# Editing a nanobody against a universal stress protein

The target was a universal stress protein from Actinoplanes.

Target sequence: MISSRVVLCGVDGSTTSLRAAMYAAGIARRERCRLVVAYVIAPGPFEWAVMGGGGLLAQLRAELSRTVEAEVRALVEDCPGTVTFVSRVGRPTDCLSAIADEVRADMVVVGVSRGWRRRCGVSVAAGLIRVGRWPVVVVP

Starting nanobody, numbered sequentially along its chain: EVQLVESGGGQVETGGSLRLSCQASGSLLDFLLFAWFRQRPGKEREFVATISPRLGYTTYGSSVKGRFTISRDNAKSTVYLQMNSLKPEDTAVYYCYAYSGDYDSWGQGTQVTVSS

Predicted complex (target, then binder):
């Protein structure tokens, strides 16, 4: 029996975020919850897209979203509950907060940033904790 | 950050073939996506092809589908673009692009010139 509870996992396509999705799927499997995986595309990495025009940006975002969805679904193939994939463009904390409200998430799972975001000191997990509306699981 | 070095560009006659290489300074498996883009003189940069190094999934721009093939060799940390049946409109600077999910990187580009 699948419960009405929802686990939300935020991913950015990095290997760390994919491990977070695997962990979130494990929680959803054990608790028999819905899993929502949100791919948030941060605007900063695509500065070159302004130079290439709007069509290039849309094509790249579509390809990235398709690729991330395929990788996530391969990782969570055996999850017994519904797995929903959504994508958004924007700041991760803002987007994940909005999605969590939309789906009425019972918890939010994110990975530890390992690359450029770590060096810049920005933490999605810290931002979600500061909002204070959901339990946050941070996967190393 | 990853360094990307393209090679294999040059001049070729219409109908000819070239293979572009993009050597990455680290493992391809650290990346969500590699892509080839091109820019013709005076035109916007346009999408050519993508590959997921982890899963091997590929996509192609409509103008090159059936003629170009993107591939990778994870052991050599290299992404390839095999370009067959080349046309004058394929003349462009070709750029390798990598996106980790966290950051991106561009190569310096390699010139491909297709003569009539």
């Amino acid at each position: 029996m699948i419960s009405s509870r929802v686990v939300l996992c935020g991913v950015d396509g990095s290997t760390t975020s994919l491990r977070a999705a695997m962990y979130a799927a494990g929680i959803a499997r054990r608790e028999r919850c819905r899993l929502v995986v949100a791919y948030v595309i941060a605007p900063g990495p695509f500065e070159w897209a302004v130079m290439g025009g709007g069509g290039l940006l849309a094509q790249l975002r579509a390809e990235l979203s398709r690729t991330v969805e395929a990788e996530v679904r391969a990782l969570v193939e055996d999850c017994p509950g519904t797995v929903t994939f959504v994508s958004r463009v924007g700041r991760p904390t803002d987007c994940l907060s909005a999605i969590a409200d939309e789906v009425r998430a019972d918890m939010v799972v994110v990975g530890v940033s390992r690359g450029w975001r770590r060096r810049c000191g920005v933490s999605v997990a810290a931002g979600l904790i500061r909002v204070g509306r959901w339990p946050v699981v941070v996967v190393p | 950050e990853v360094q990307l070095v393209e090679s294999g560009g040059g001049q070729v006659e219409t109908g000819g073939s070239l293979r572009l290489s993009c050597q990455a300074s680290g493992s391809l498996l650290d990346f969500l996506l590699f892509a080839w883009f091109r820019q013709r003189p005076g035109k916007e940069r346009e999408f050519v092809a993508t590959i997921s190094p982890r899963l091997g999934y590929t996509t192609y721009g409509s103008s090159v589908k059936g003629r170009f093939t993107i591939s990778r060799d994870n052991a050599k940390s290299t992404v390839y673009l095999q370009m067959n049946s080349l046309k004058p409109e394929d003349t462009a600077v070709y750029y390798c692009y990598a996106y980790s999910g966290d950051y991106d990187s561009w190569g310096q580009g390699t010139q491909v010139t297709v003569s009539s």

All structures and effects on binding were computed from predicted complexes, not measured.

## 1. L55Y/Y97V

Of the starting design, which was the first baseline, and the L55Y/Y97V candidate, the better predicted binder was the baseline, by far. In the binder, L55 of CDR2 had rested on target A70 and E71, and Y97 of CDR3 on target W48 and L60. The candidate could not be placed reliably on the target, so crowding at 55 and lost coverage at 97 both remained possible causes.

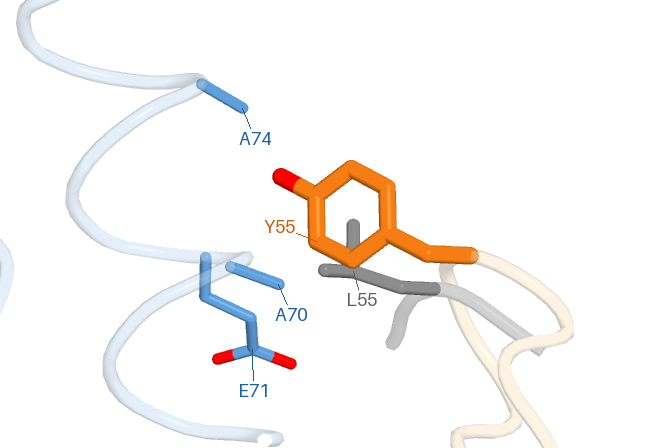
L55Y near target A70, E71 and A74, with the old side chain gray, the new one orange and target residues blue. The close-ups each come from a single predicted structure, whose polar contacts are dashed; the text goes by what most predictions agree on, which may be fewer bonds.

## 2. L32F

The verdict on L32F was sharply reduced predicted binding. The binder's L32, in CDR1, had nestled against L64, T67 and V68 on a target helix. Phenylalanine kept the hydrophobic character, yet no convincing complex emerged. Its rigid ring was probably too large for the site.

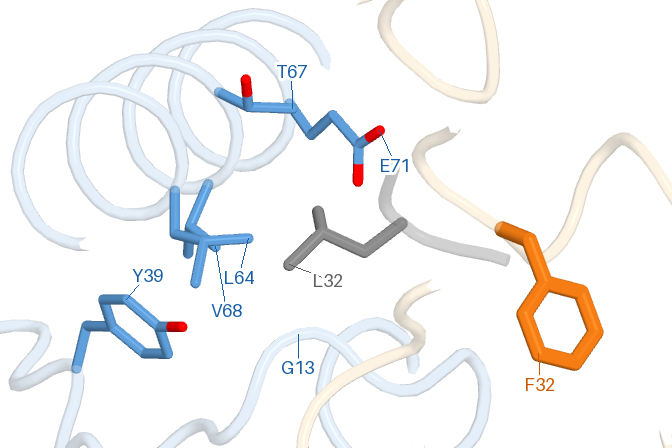
L32F overlaid on the baseline pose, near target L64, T67 and V68.

## 3. L32F/T59I

Honestly, L32F/T59I looked like a long step backward in the prediction. The binder's T59, in CDR2, had hydrogen-bonded to target E63, which an isoleucine side chain cannot do. The binding arrangement was again uncertain, but L32F alone had done as much, so little could be learned about T59I.

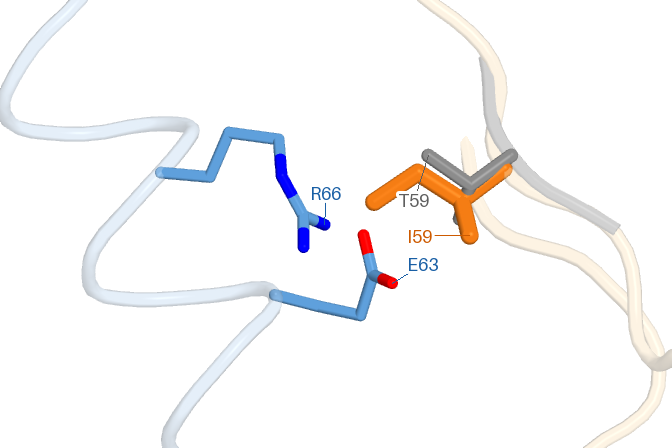
T59I overlaid on the baseline pose, beside target E63 and R66.

## 4. L32I/Y103F

The L32I/Y103F pair enhanced predicted affinity and became the baseline. Binder I32 kept leucine's contacts with target L64, T67 and V68 and also reached G13, suggesting that a change of branching suited this site better than added bulk. In CDR3, Y103 had lacked a steady partner, while F103 grazed target P45, against which binder D104 now also lay. Neither edit could be credited alone.

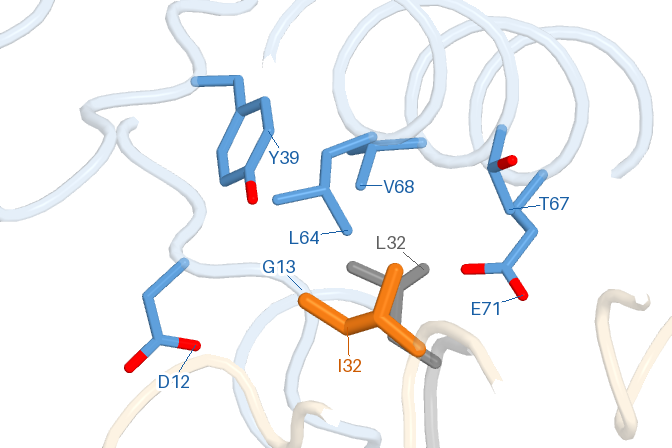
L32I among target G13, L64, T67 and V68.

## 5. L33E/D102W/F103R

Between the baseline and L33E/D102W/F103R, the predictions strongly preferred the baseline. Binder L33, in CDR1, had leaned on target L64, whereas D102 and F103 had only brushed the target. No dependable pose was found. Placing a carboxylate against a leucine was a plausible cost, though the large new CDR3 side chains could also have interfered.

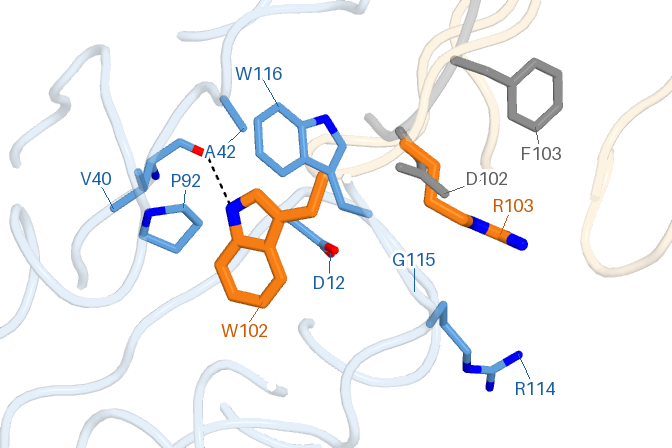
D102W and F103R near target D12, R114, G115 and W116.

## 6. S100G

For S100G, the computed verdict was reduced binding. Neither serine nor glycine at this CDR3 position held a lasting contact with the target, so the contacts did not explain the loss. Glycine may have made the loop more flexible and costlier to order.

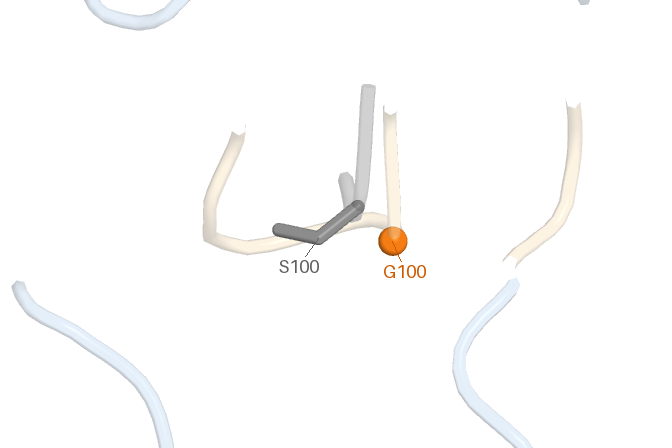
S100G, with no target residue close enough to be drawn.

## 7. L33F/L55F

The L33F/L55F candidate looked like a major setback in the model. Binder F33 still met target L64, but F55 kept only E71 of the A70 and E71 pair that leucine had covered. Elsewhere, binder F37 gained target L60 and binder D104 left target P45. The rings may have shifted the fit, though either could have been responsible.

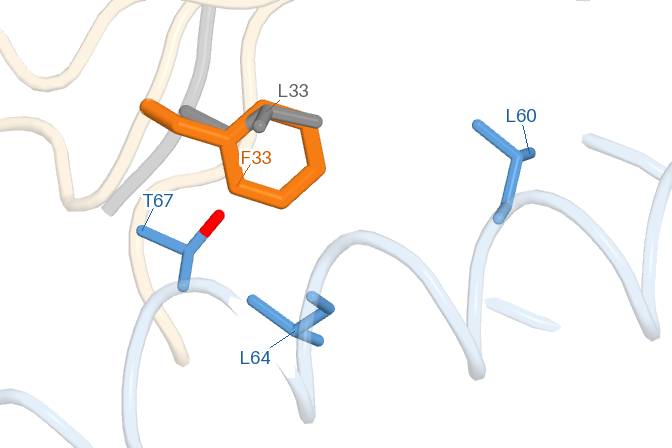
L33F beside target L60, L64 and T67.

## 8. Y99F

The Y99F edit lowered predicted affinity. The binder's Y99, in CDR3, had spanned target P45, F46 and L64, while phenylalanine retained only L64. Although no hydrogen bond had been identified for it, the tyrosine hydroxyl may have extended or positioned the ring usefully.

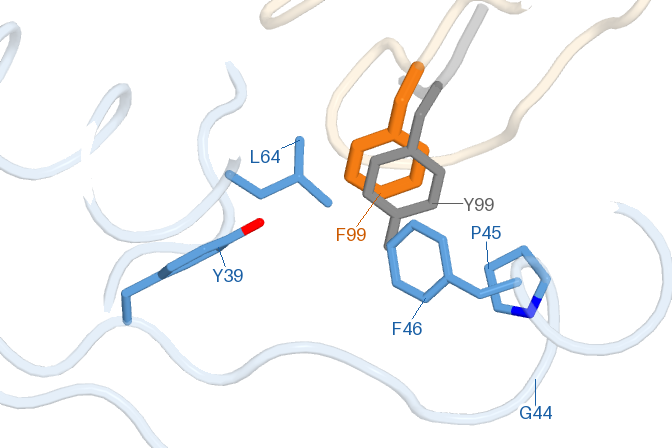
Y99F near target P45, F46 and L64.

## 9. Y57R/S100G

Of the baseline and Y57R/S100G, neither was the better predicted binder, and the baseline stayed. In CDR2, Y57 had skimmed target R66 and T67. Arginine also approached E63 and A70, but all its contacts were faint, and binder G100 still had no steady partner. Because S100G alone had been unfavorable, Y57R appeared to offset it.

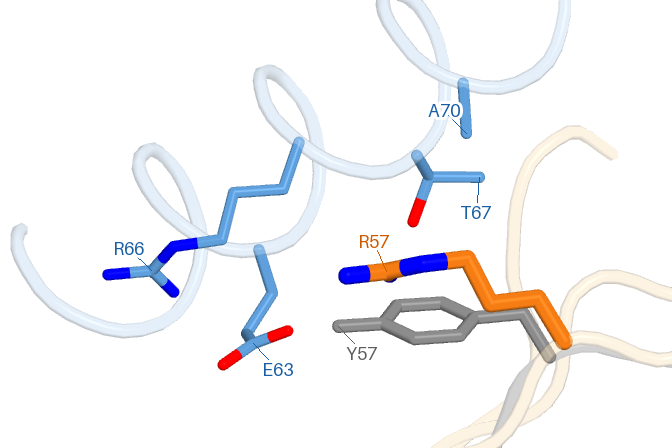
Y57R near target E63, R66, T67 and A70.

## 10. G101A

The verdict on G101A was improved predicted binding, and it became the baseline. Glycine at this CDR3 position had hardly reached target D12, whereas alanine sat against both D12 and S14. The methyl group probably filled a small gap beside that target loop and may have stiffened CDR3. Binder Y99 lost target F46 here, so that contact was evidently dispensable.

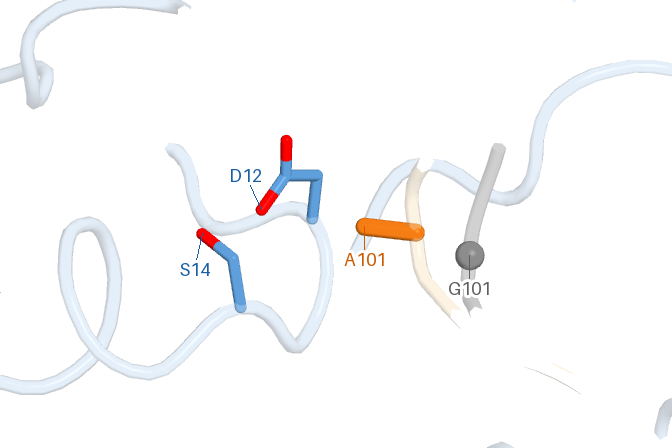
G101A beside target D12 and S14.

## 11. D102N/D104Y

As modelled, D102N/D104Y looked like a step backward. Binder D102 had rested on target G115, while asparagine only grazed R114, W116 and R117. Binder D104 had touched target P45 and hydrogen-bonded to W48, despite the like charge of E47 nearby. Tyrosine instead lay against F46 and E47 and hydrogen-bonded to their backbone. These new contacts apparently did not repay the loss of the aspartates.

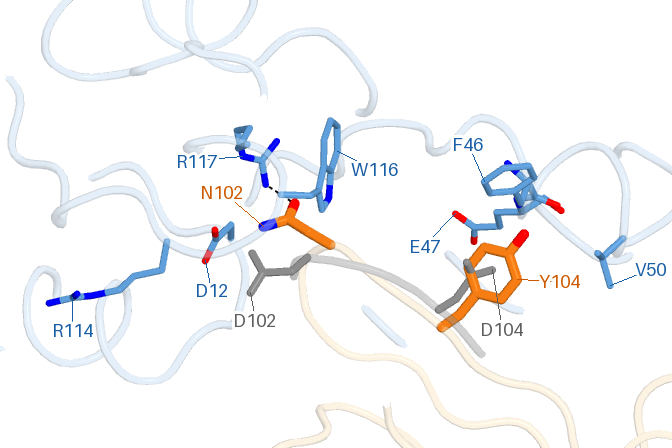
D102N and D104Y near target F46, E47, R114, W116 and R117.

## 12. I32L/Y57F/A101S

The I32L/Y57F/A101S combination reduced predicted affinity. Returning to leucine at binder position 32 gave up target G13, and the ring at 57 moved from target A70 to R66. Binder S101 kept target D12 and made a backbone hydrogen bond to R117, but lost S14. Binder S52 also gained a hydrogen bond to target E71. The lost packing may have outweighed these bonds, though no single edit was isolated.

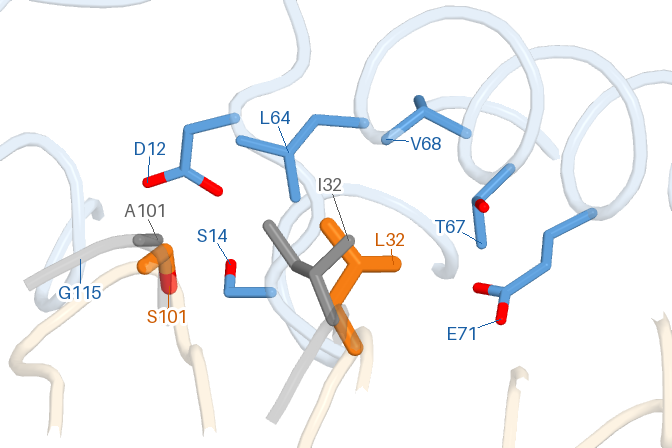
I32L and A101S near target D12, S14, L64, T67 and V68.

## 13. Y57R/S100G/F103Y

Of the baseline and Y57R/S100G/F103Y, the better predicted binder was the candidate, which became the baseline. Binder R57 traded tyrosine's packing on target A70 for a salt bridge with E63, although positively charged R66 lay close. Binder G100, previously an unengaged serine, and Y103, previously a lightly touching phenylalanine, each made a backbone hydrogen bond to target R117. In the framework, R45 gained target L56 and W106 gained V50, while binder D104 was no longer close to target E47.

Y57R/S100G had been neutral in candidate 9, so the benefit seemed to depend on the restored Y103, the inherited A101, or both.

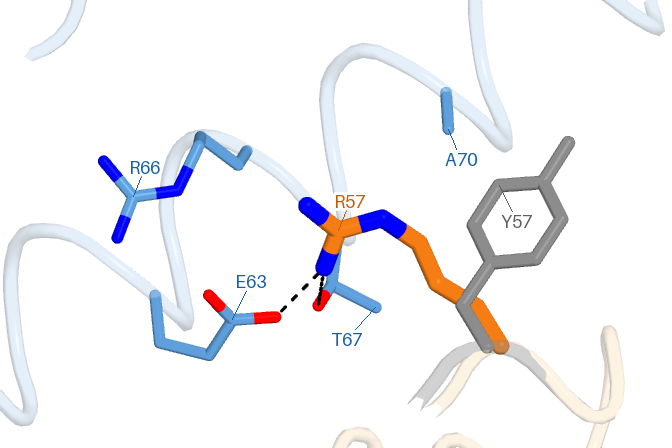
Y57R among target E63, R66, T67 and A70.

## 14. Y97E/Y99K/D102G

The computed verdict on Y97E/Y99K/D102G was weaker binding. Binder Y97 had covered target M51 and L60, which glutamate scarcely reached. K99 formed a salt bridge with target E47 and lay along L60 and L64, but lacked tyrosine's contact with R117. G102 lost the main-chain hydrogen bond to target R118, and binder F47 came away from target L56, Q59 and L60. The new ion pair seemed a poor exchange for so much packing.

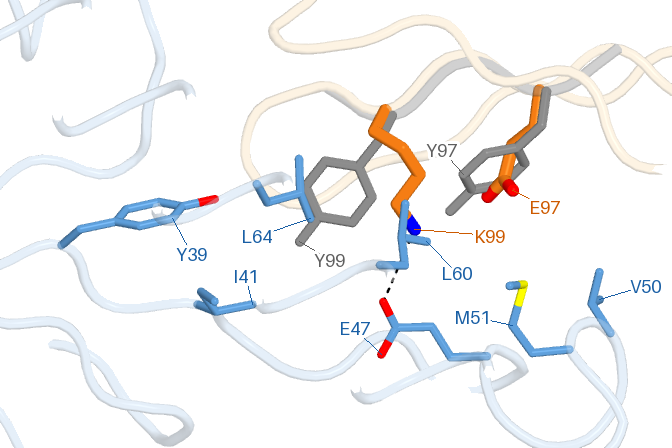
Y97E and Y99K near target E47, M51, L60 and L64.

## 15. L55V/D102Q/D104Y

Honestly, L55V/D102Q/D104Y looked like a large predicted decline. The shorter binder V55 lost target A70 and only brushed E71. Q102 exchanged the main-chain bond to target R118 for a backbone hydrogen bond to R117 and contacts with R114 and G115. Y104 lay on target F46 and E47, sacrificing aspartate's salt bridge with R117. Binder F47 and Y99 also lost packing. As in candidate 11, removing both acids may have suited this arginine-rich target loop poorly.

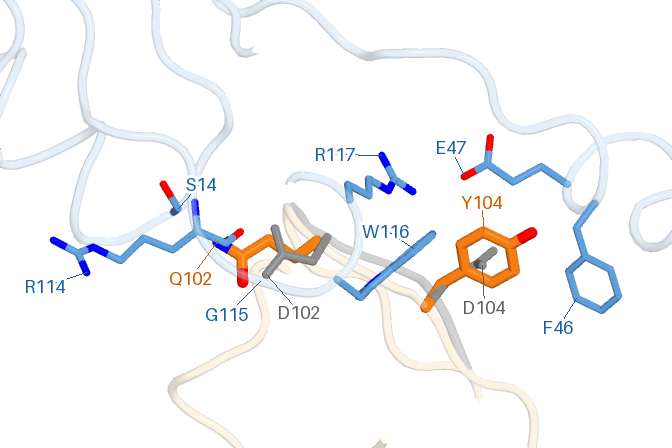
D102Q and D104Y near target F46, E47, R114, G115 and R117.

## 16. R57W/A101R/D102T

The R57W/A101R/D102T edits greatly reduced predicted affinity. Binder W57 lay on target R66 and A70 but could not keep the salt bridge with E63. R101 retained target S14 while losing D12 and the main-chain bond to R117. T102 touched target R118 without the former hydrogen bond. Framework contacts with target M51, L56 and L60 were lost too, and binder D104 neared target E47 again. A bulky cation at 101 may have displaced CDR3, but the other edits could have contributed.

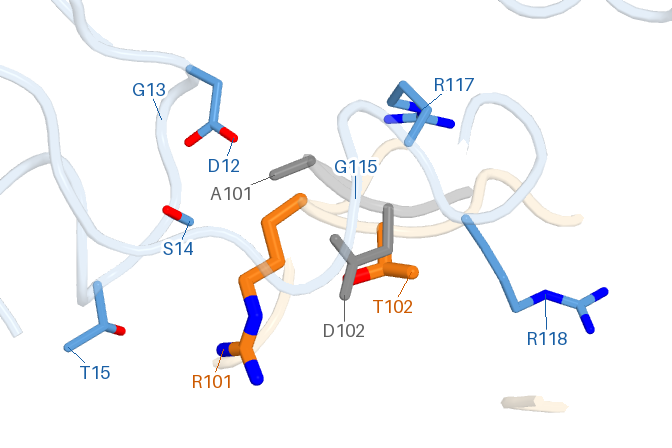
A101R and D102T near target D12, S14, R117 and R118.

## The final design and what the target wanted

Candidate 13 was the best overall, with a confidently modelled interface and far better predicted binding than the start. It carried L32I, Y57R, S100G and G101A, position 103 having returned to tyrosine.

Final sequence: EVQLVESGGGQVETGGSLRLSCQASGSLLDFILFAWFRQRPGKEREFVATISPRLGRTTYGSSVKGRFTISRDNAKSTVYLQMNSLKPEDTAVYYCYAYGADYDSWGQGTQVTVSS

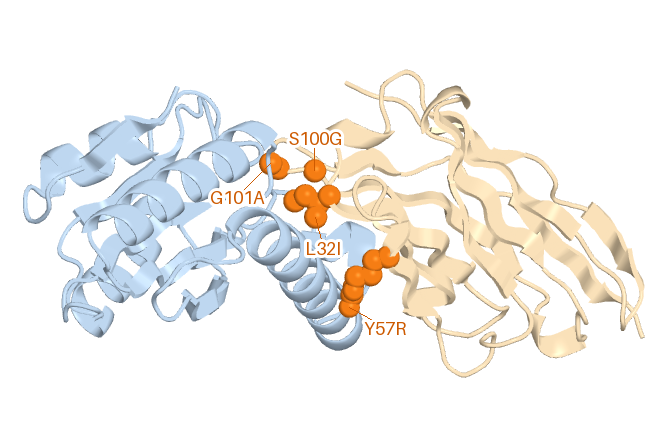
The final complex, with the target pale blue, the binder pale orange and side chains that differ from the start as orange spheres.

The predictions favored broad hydrophobic coverage of the target's helices. Binder I32 and L33 supplied aliphatic packing around target L64, and L55 covered target A70 and E71. The binder's aromatic F37, F47, Y97 and W106 covered the patch formed by target V50, M51, L56 and L60, while Y99 bridged target L64 and R117.

They also favored complementary charges, with binder R54 paired to target E71, R57 to target E63, and D104 to target R117. In CDR3, a small A101 fitted against target D12 and S14, and binder residues 100 to 103 made backbone hydrogen bonds with target R117 and R118. G100 appeared only in an improvement that included R57, A101 and Y103.

The clearest edits to avoid were phenylalanine at binder positions 32 and 99, and glycine at 100 without its supporting residues. Rings at 33 or 55, acids at 33 or 97, arginine at 101, and replacement of D102 or D104 also fared poorly in the predictions, but were tested only alongside other edits.